# Side-chain changes in a minibinder against a Devosia shikimate kinase

This site on shikimate kinase from an unclassified Devosia poses a problem of mixed chemistry. Acidic and basic patches lie close to exposed hydrophobic side chains, so a binder has to cover greasy surface while accommodating charges of both signs. All structures and binding outcomes here came from computation, and none was measured.

Target sequence: MVYINCRRPWQSGETLVLLGPGGVGKSTLGCELSRQLGWVLIDLDELFCSVIGNIGEVIAQKGYDHYRAENLALGERCFADLKSPAIFVSSSGFLAAPPDSSDFTRAAALVQKGYGVTLLPSLDIDRATDIVVARQLMRGFGFIESTEERKFRQRFPIYQTIGDALVVSTADAPAIADALITTLAIT

Starting binder, 67 residues: SRVFELQEEIEEYIHDQRDIAEDMREVLQRGGQAALASPEFQRLARMHNQFVAETERAKALLAAEEQ

Backbone model:
Amino acid sequence: MVYINCRRPWQSGETLVLLGPGGVGKSTLGCELSRQLGWVLIDLDELFCSVIGNIGEVIAQKGYDHYRAENLALGERCFADLKSPAIFVSSSGFLAAPPDSSDFTRAAALVQKGYGVTLLPSLDIDRATDIVVARQLMRGFGFIESTEERKFRQRFPIYQTIGDALVVSTADAPAIADALITTLAIT
Amino acid sequence: SRVFELQEEIEEYIHDQRDIAEDMREVLQRGGQAALASPEFQRLARMHNQFVAETERAKALLAAEEQ
């Protein structure tokens, strides 16, 4: 089941900007939308790695504030160069800055150049947290329940209020993409 | 398809690398240089290395599929 609440209609030609916390499937949905629509997929984390360098190394060597400035500037340049609608996958922390900060203002302004689509597994924070934490723990890799719970709960309230459409689902990416394309009337 | 699946894995693992690197930064901010020896930092460093390795494995498989 896919629940979609549009805060405004999608306008022909607008790039879809995928938003959401880590663990909700933004990247998978972005790939599927790109495949179904034939639109260019731009994944900001992947682009950062190819153009600037390894994200972890940049943060370690130059600091997080430097990384965020480079990441925002890259996103801004990417959007300015677009000639047709694309699928733009934002990083999980893209809108995680304090709401009154210049970083948040710049990131929000970038999202406003397109059509923001926020992805969450549930509107109930407890249920959404349980779903995401369970997904991460099942992957192995040393994920720890308390750490993943704290991270998700911290970001959830931010993602409830941003974007031009809110997509709430635990369905697979093809089902979400089909529902989104239909609901937005994308041709 | 196999190519599409590998591309998705690469993107997911790159996002994981970023998320873990941010966690490592937060641990260092809380505990300073001494946190480098902490079990929490060591866990995150191992996770980061695993995601880097998985990314490289997926890229090699993708290259093989496209030949």

The binder's first helix ran from target C31 and R35, past the acidic D43, D45 and E46, to Y64 and K151. Its third helix lay against the target loop from F141 to I144.

## I20L/E54V

Binder I20, in helix 1, grazed target F143, while E54, in helix 3, rested on target F141. With both changed, predicted affinity went sharply down, and the start remained the running best. The variant had no reliable placement, so contacts could not explain the loss, and neither change could be singled out.

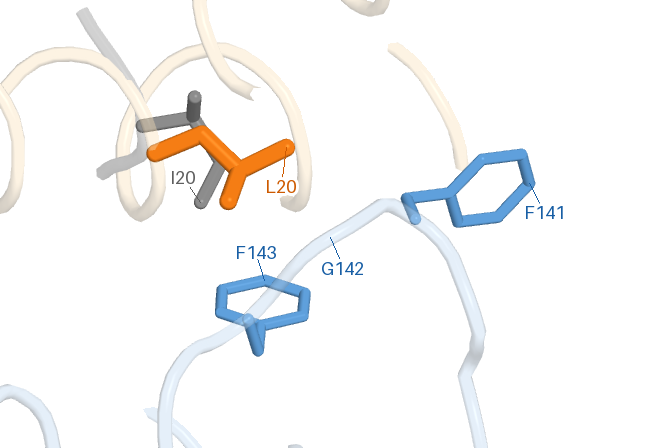
I20L beside target F141, G142 and F143, with the old side chain gray, the new one orange and target residues blue. Only one of the repeated predictions is pictured each time, with dashes for its possible hydrogen bonds; only those that persist from model to model count as bonds in the text.

## F4N/E22W

In helix 1, F4 lay against target C31 and R35, and binder E22 made a hydrogen bond to target Y64 and a salt bridge to R155. The modelled hold was neither tighter nor looser, and the pair was not kept. N4 only brushed target R35, while W22 leaned on target Y64 and R68. New aromatic packing may have offset the lost contacts.

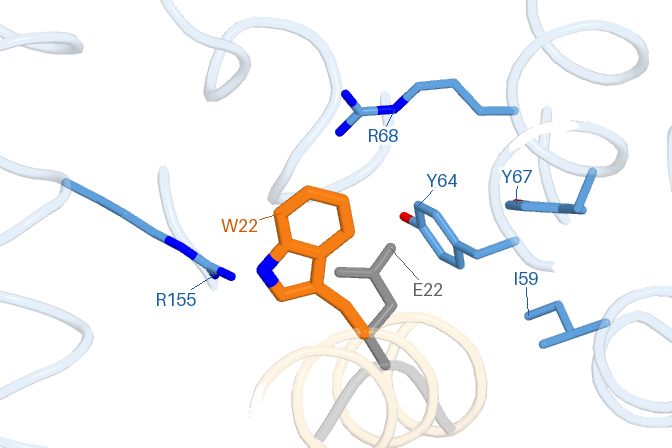
E22W among target I59, Y64, Y67, R68 and R155.

## Q50R

Binder Q50, in helix 3, sat against target F141. Arginine seemed to hurt predicted binding badly and was dropped. No dependable complex emerged, which left the cause open.

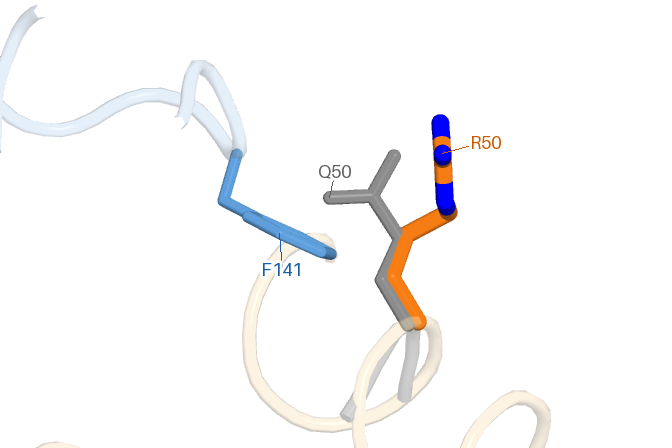
Q50R near target F141, overlaid on the earlier design's pose.

## R18E

Midway along helix 1, R18 touched target D45, I55 and S91, forming a salt bridge with D45 and a hydrogen bond with Y67, but it also lay near target R68. Predicted affinity went up with glutamate, making this the running best. E18 kept the three packing partners, although it now faced a like charge in target D45. Relief of repulsion from R68 may have contributed, but the contacts do not readily explain the gain.

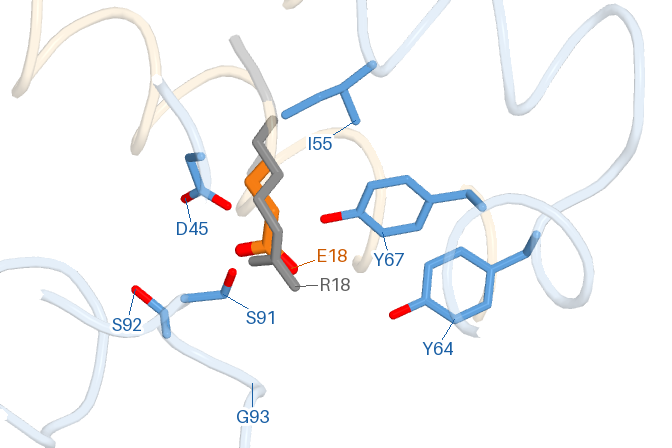
R18E among target D45, I55, Y67 and S91.

## A21R/E22K

Binder A21, in helix 1, lightly touched target I55, I59 and Y64, and its neighbour E22 paired with target R155. The modelled hold became far looser, and neither change was retained. The binder could not be placed with confidence. Since the E22W variant had tolerated losing the salt bridge, crowding by R21 or repulsion between K22 and target R155 seemed likelier causes.

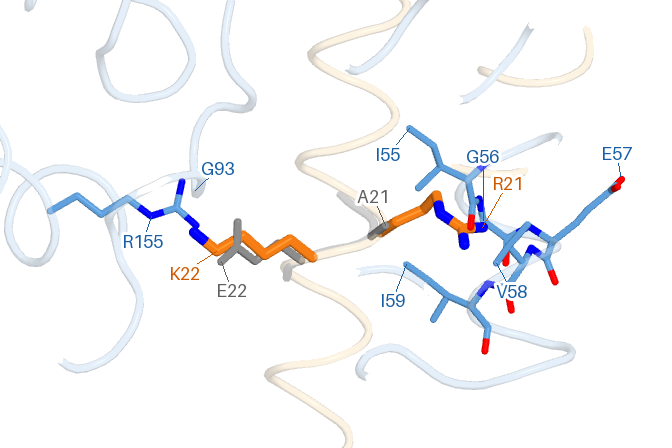
A21R/E22K near target I55, I59 and R155, overlaid on the earlier design's pose.

## I14V

Binder I14, in helix 1, packed against target D45 and E46. Valine appeared neutral for predicted binding and was not adopted. It reached the same two residues, suggesting that isoleucine's extra carbon added little.

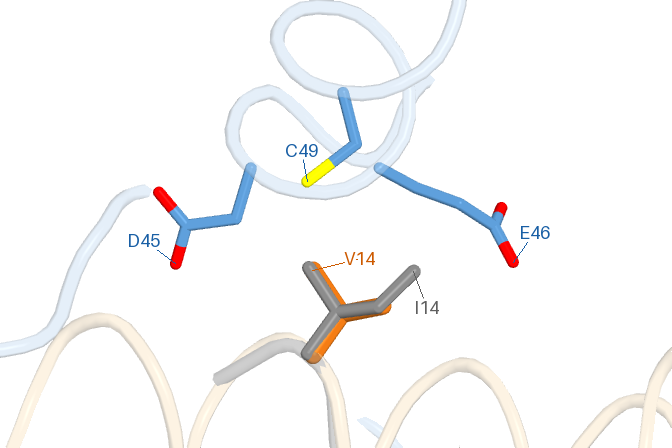
I14V beside target D45, E46 and C49.

## E8V/R25G

Toward opposite ends of helix 1, E8 contacted target C31 and R25 lay on target Y64. Predicted affinity rose sharply, and both changes joined R18E in the running best. V8 nestled against target T28 and C31, whereas G25 hardly reached target I59 and Y64. Elsewhere, binder E18 gained a hydrogen bond to target Y67, and binder D19 a backbone hydrogen bond with target K151. Valine plausibly suited its weakly polar patch better than a carboxylate, and removing the arginine may have let the helix settle, but the two effects were not separated.

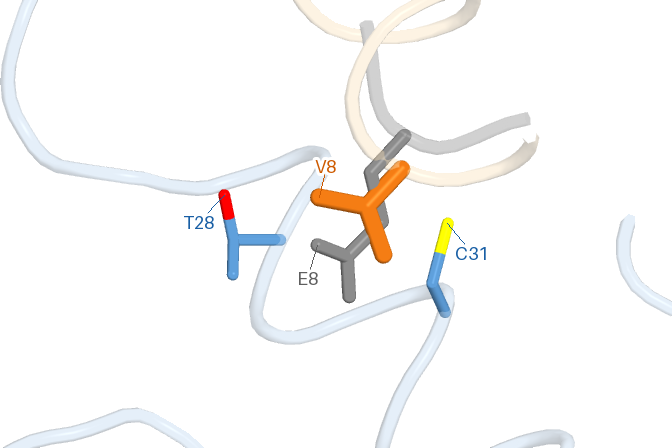
E8V beside target T28 and C31.

## E11L

Binder E11, in helix 1, touched target C31 and D43, with its charge close to both D43 and E46. Leucine tightened the modelled hold and was carried forward. L11 lay against target D43 and E46, probably covering this acidic surface without the repulsion of another carboxylate.

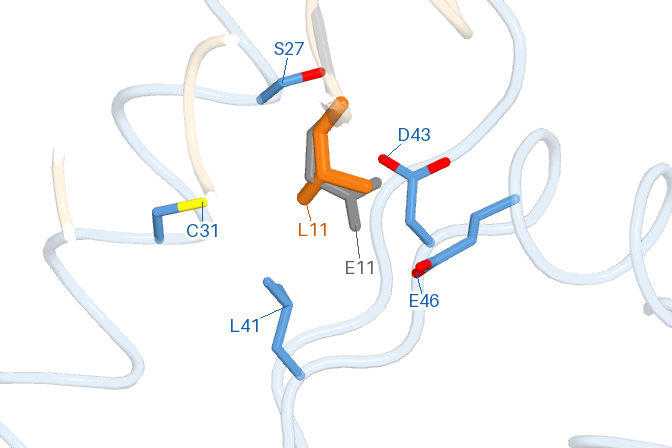
E11L among target C31, L41, D43 and E46.

## Q50R on the later background

Binder Q50 still rested on target F141. This time arginine seemed to make little difference to predicted binding, and the running best stood. R50 kept that contact, and binder D19 gained a salt bridge to target R155. The intervening changes may have made the interface more forgiving, so the earlier loss was no general rule against arginine here.

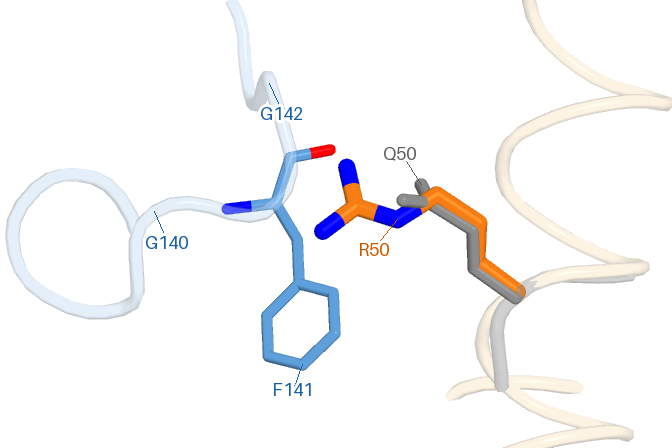
Q50R beside target G140, F141 and G142.

## F4H

Near the binder's N terminus, F4 covered target C31 and R35. Predicted affinity stayed flat with histidine, and phenylalanine remained. H4 only skimmed target C31, E32 and R35. Together with the F4N variant, this suggested that close packing here contributed little.

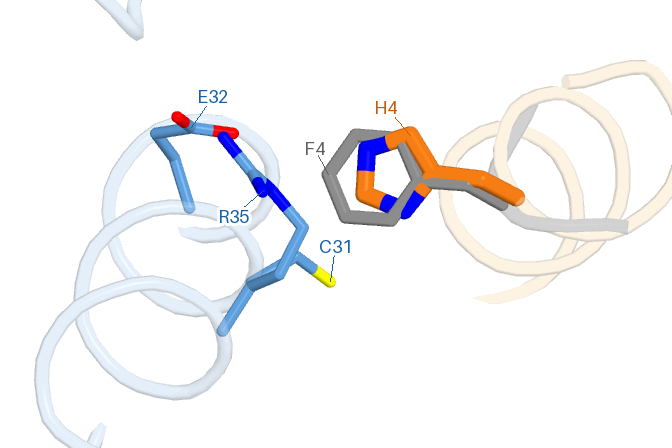
F4H beside target C31, E32 and R35.

## D16Q/G25H

In helix 1, D16 formed a salt bridge with target R139, and G25 made glancing contact with target I59 and Y64. The computed hold loosened, and the pair was set aside. Q16 hydrogen-bonded to target Q136 and H25 lay on target Y64, while binder E18 and A21 lost their packing on target Y67 and I55, respectively. Either the missing charge or renewed bulk at position 25 could have been responsible, although binder E12 took over the pairing with target R139.

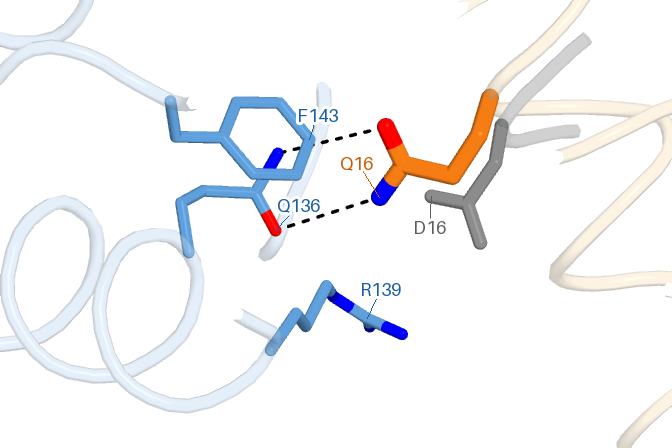
D16Q near target Q136, R139 and F143.

## H48T

From helix 3, H48 pressed against target G56 and hydrogen-bonded to its backbone. Threonine appeared to hurt predicted binding and was not kept. T48 scarcely reached G56, binder M24 lost its packing there too, and binder E18 traded its hydrogen bond with target Y67 for bonds to the backbone of S92 and G93. Threonine was probably too short to preserve the histidine's anchoring contact.

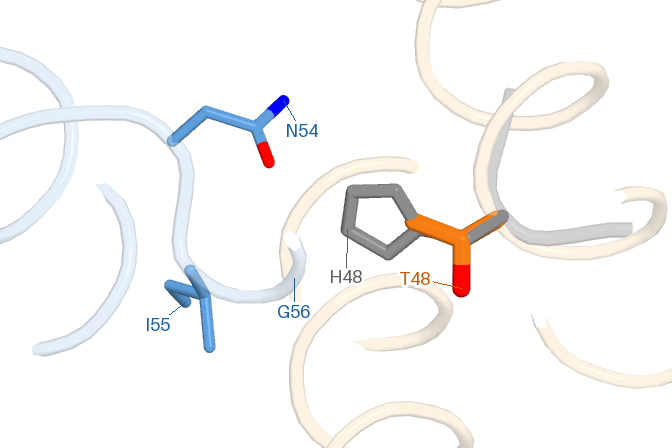
H48T beside target N54, I55 and G56.

## E18I/D19W

In helix 1, E18 hydrogen-bonded to target Y67, while D19 bonded to target S92 and, through a backbone hydrogen bond, K151. Predicted affinity fell, leaving the running best unchanged. I18 packed against target D45, I55 and Y67 without the hydrogen bond. W19 spread across target G22, S92, K151 and R155 and bonded to E148, but binder Q29 lost its contacts with target Y64 and D65. The added packing apparently did not repay the lost polar interactions, though either change could have been at fault.

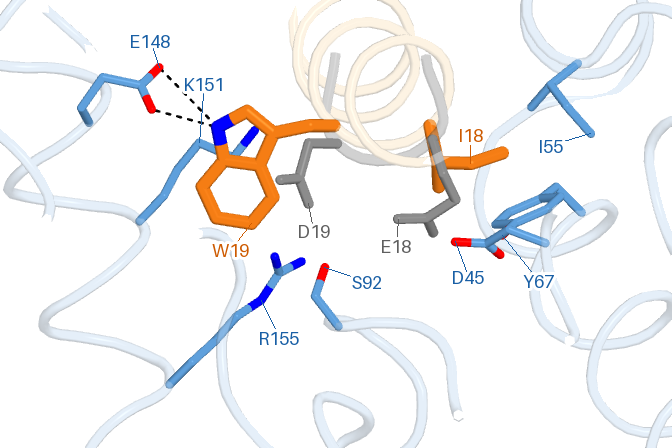
E18I/D19W among target D45, I55, Y67, S92, E148, K151 and R155.

## D19T

Binder D19, with its bonds to target S92 and K151, was next changed alone. The modelled hold was about as tight as before, and aspartate stayed. T19 merely grazed both residues, and binder H15 shifted from target D43 toward S92. The hydrogen bonds at position 19 therefore looked dispensable, or at least replaceable.

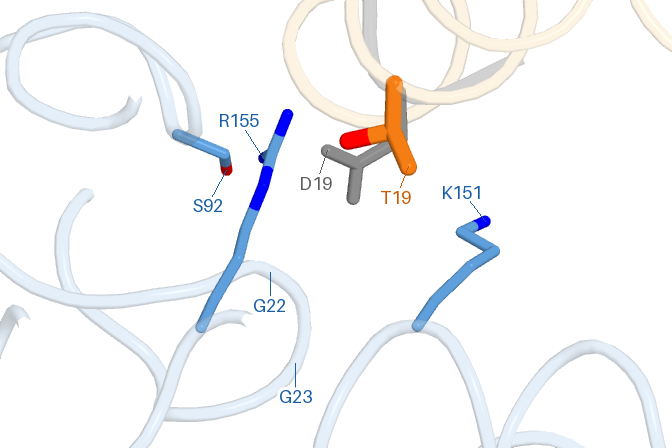
D19T near target G22, S92, K151 and R155.

## H15V

Binder H15, in helix 1, hydrogen-bonded to target S27, D43 and D45 and lay against both aspartates. Valine seemed neutral for predicted binding and was not taken up. V15 made only faint contact with target S27, D45 and S92, while binder L11 gained packing on target C31. The histidine's bonds may have done little more than repay the cost of stripping water from these polar groups.

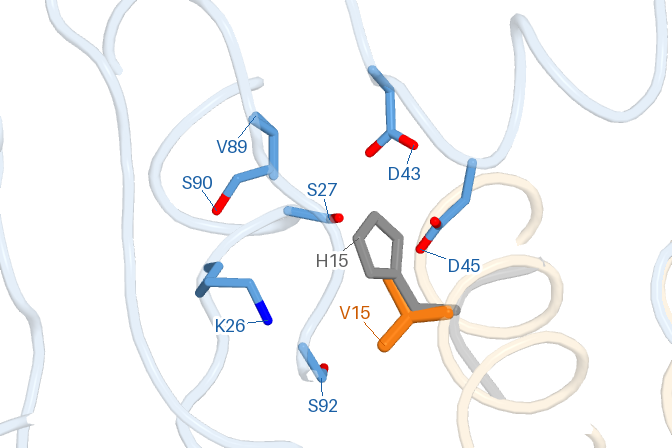
H15V among target S27, D43, D45 and S92.

## E8V/E11L/R18E/R25G

The best design of the series carried these four changes, all in helix 1, and its predicted binding was far better than that of the start, with a confidently modelled interface.

Final sequence: SRVFELQVEILEYIHDQEDIAEDMGEVLQRGGQAALASPEFQRLARMHNQFVAETERAKALLAAEEQ

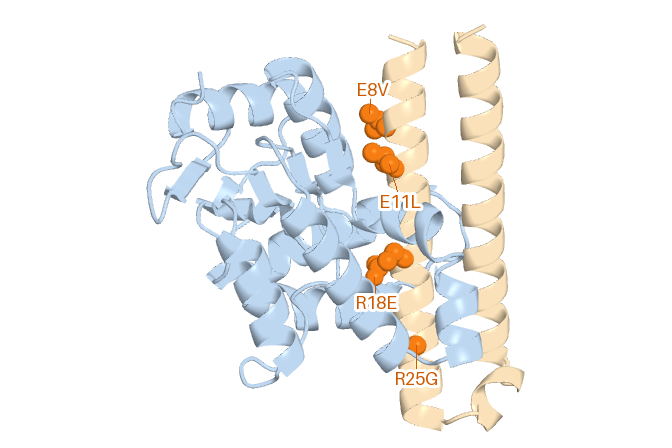
The whole final complex, with the target pale blue, the binder pale orange and the side chains that differ from the start as orange spheres.

## What this target wants from a binder

Along helix 1, the predictions favored leucine over glutamate at position 11, facing target D43 and E46, and glutamate over arginine at 18, near target Y67 and S91. They also favored a small hydrophobic valine at 8 together with glycine at 25. In helix 3, they preferred a histidine at 48 able to reach the backbone of target G56. Binder Y13, Q50, F51 and E54 surrounded target F141, and binder D16 paired with target R139, though their individual contributions remained unsettled.

Binder positions 4, 14, 15 and 19 each accepted a single change with little predicted effect, while arginine at 50 depended on its background. The predictions argued against threonine at 48 and, as pairs only, against I20L/E54V, A21R/E22K, D16Q/G25H and E18I/D19W. The cautious reading is to keep binder positions 21 and 25 small, retain the acids at 16 and 18, and avoid a carboxylate at 11.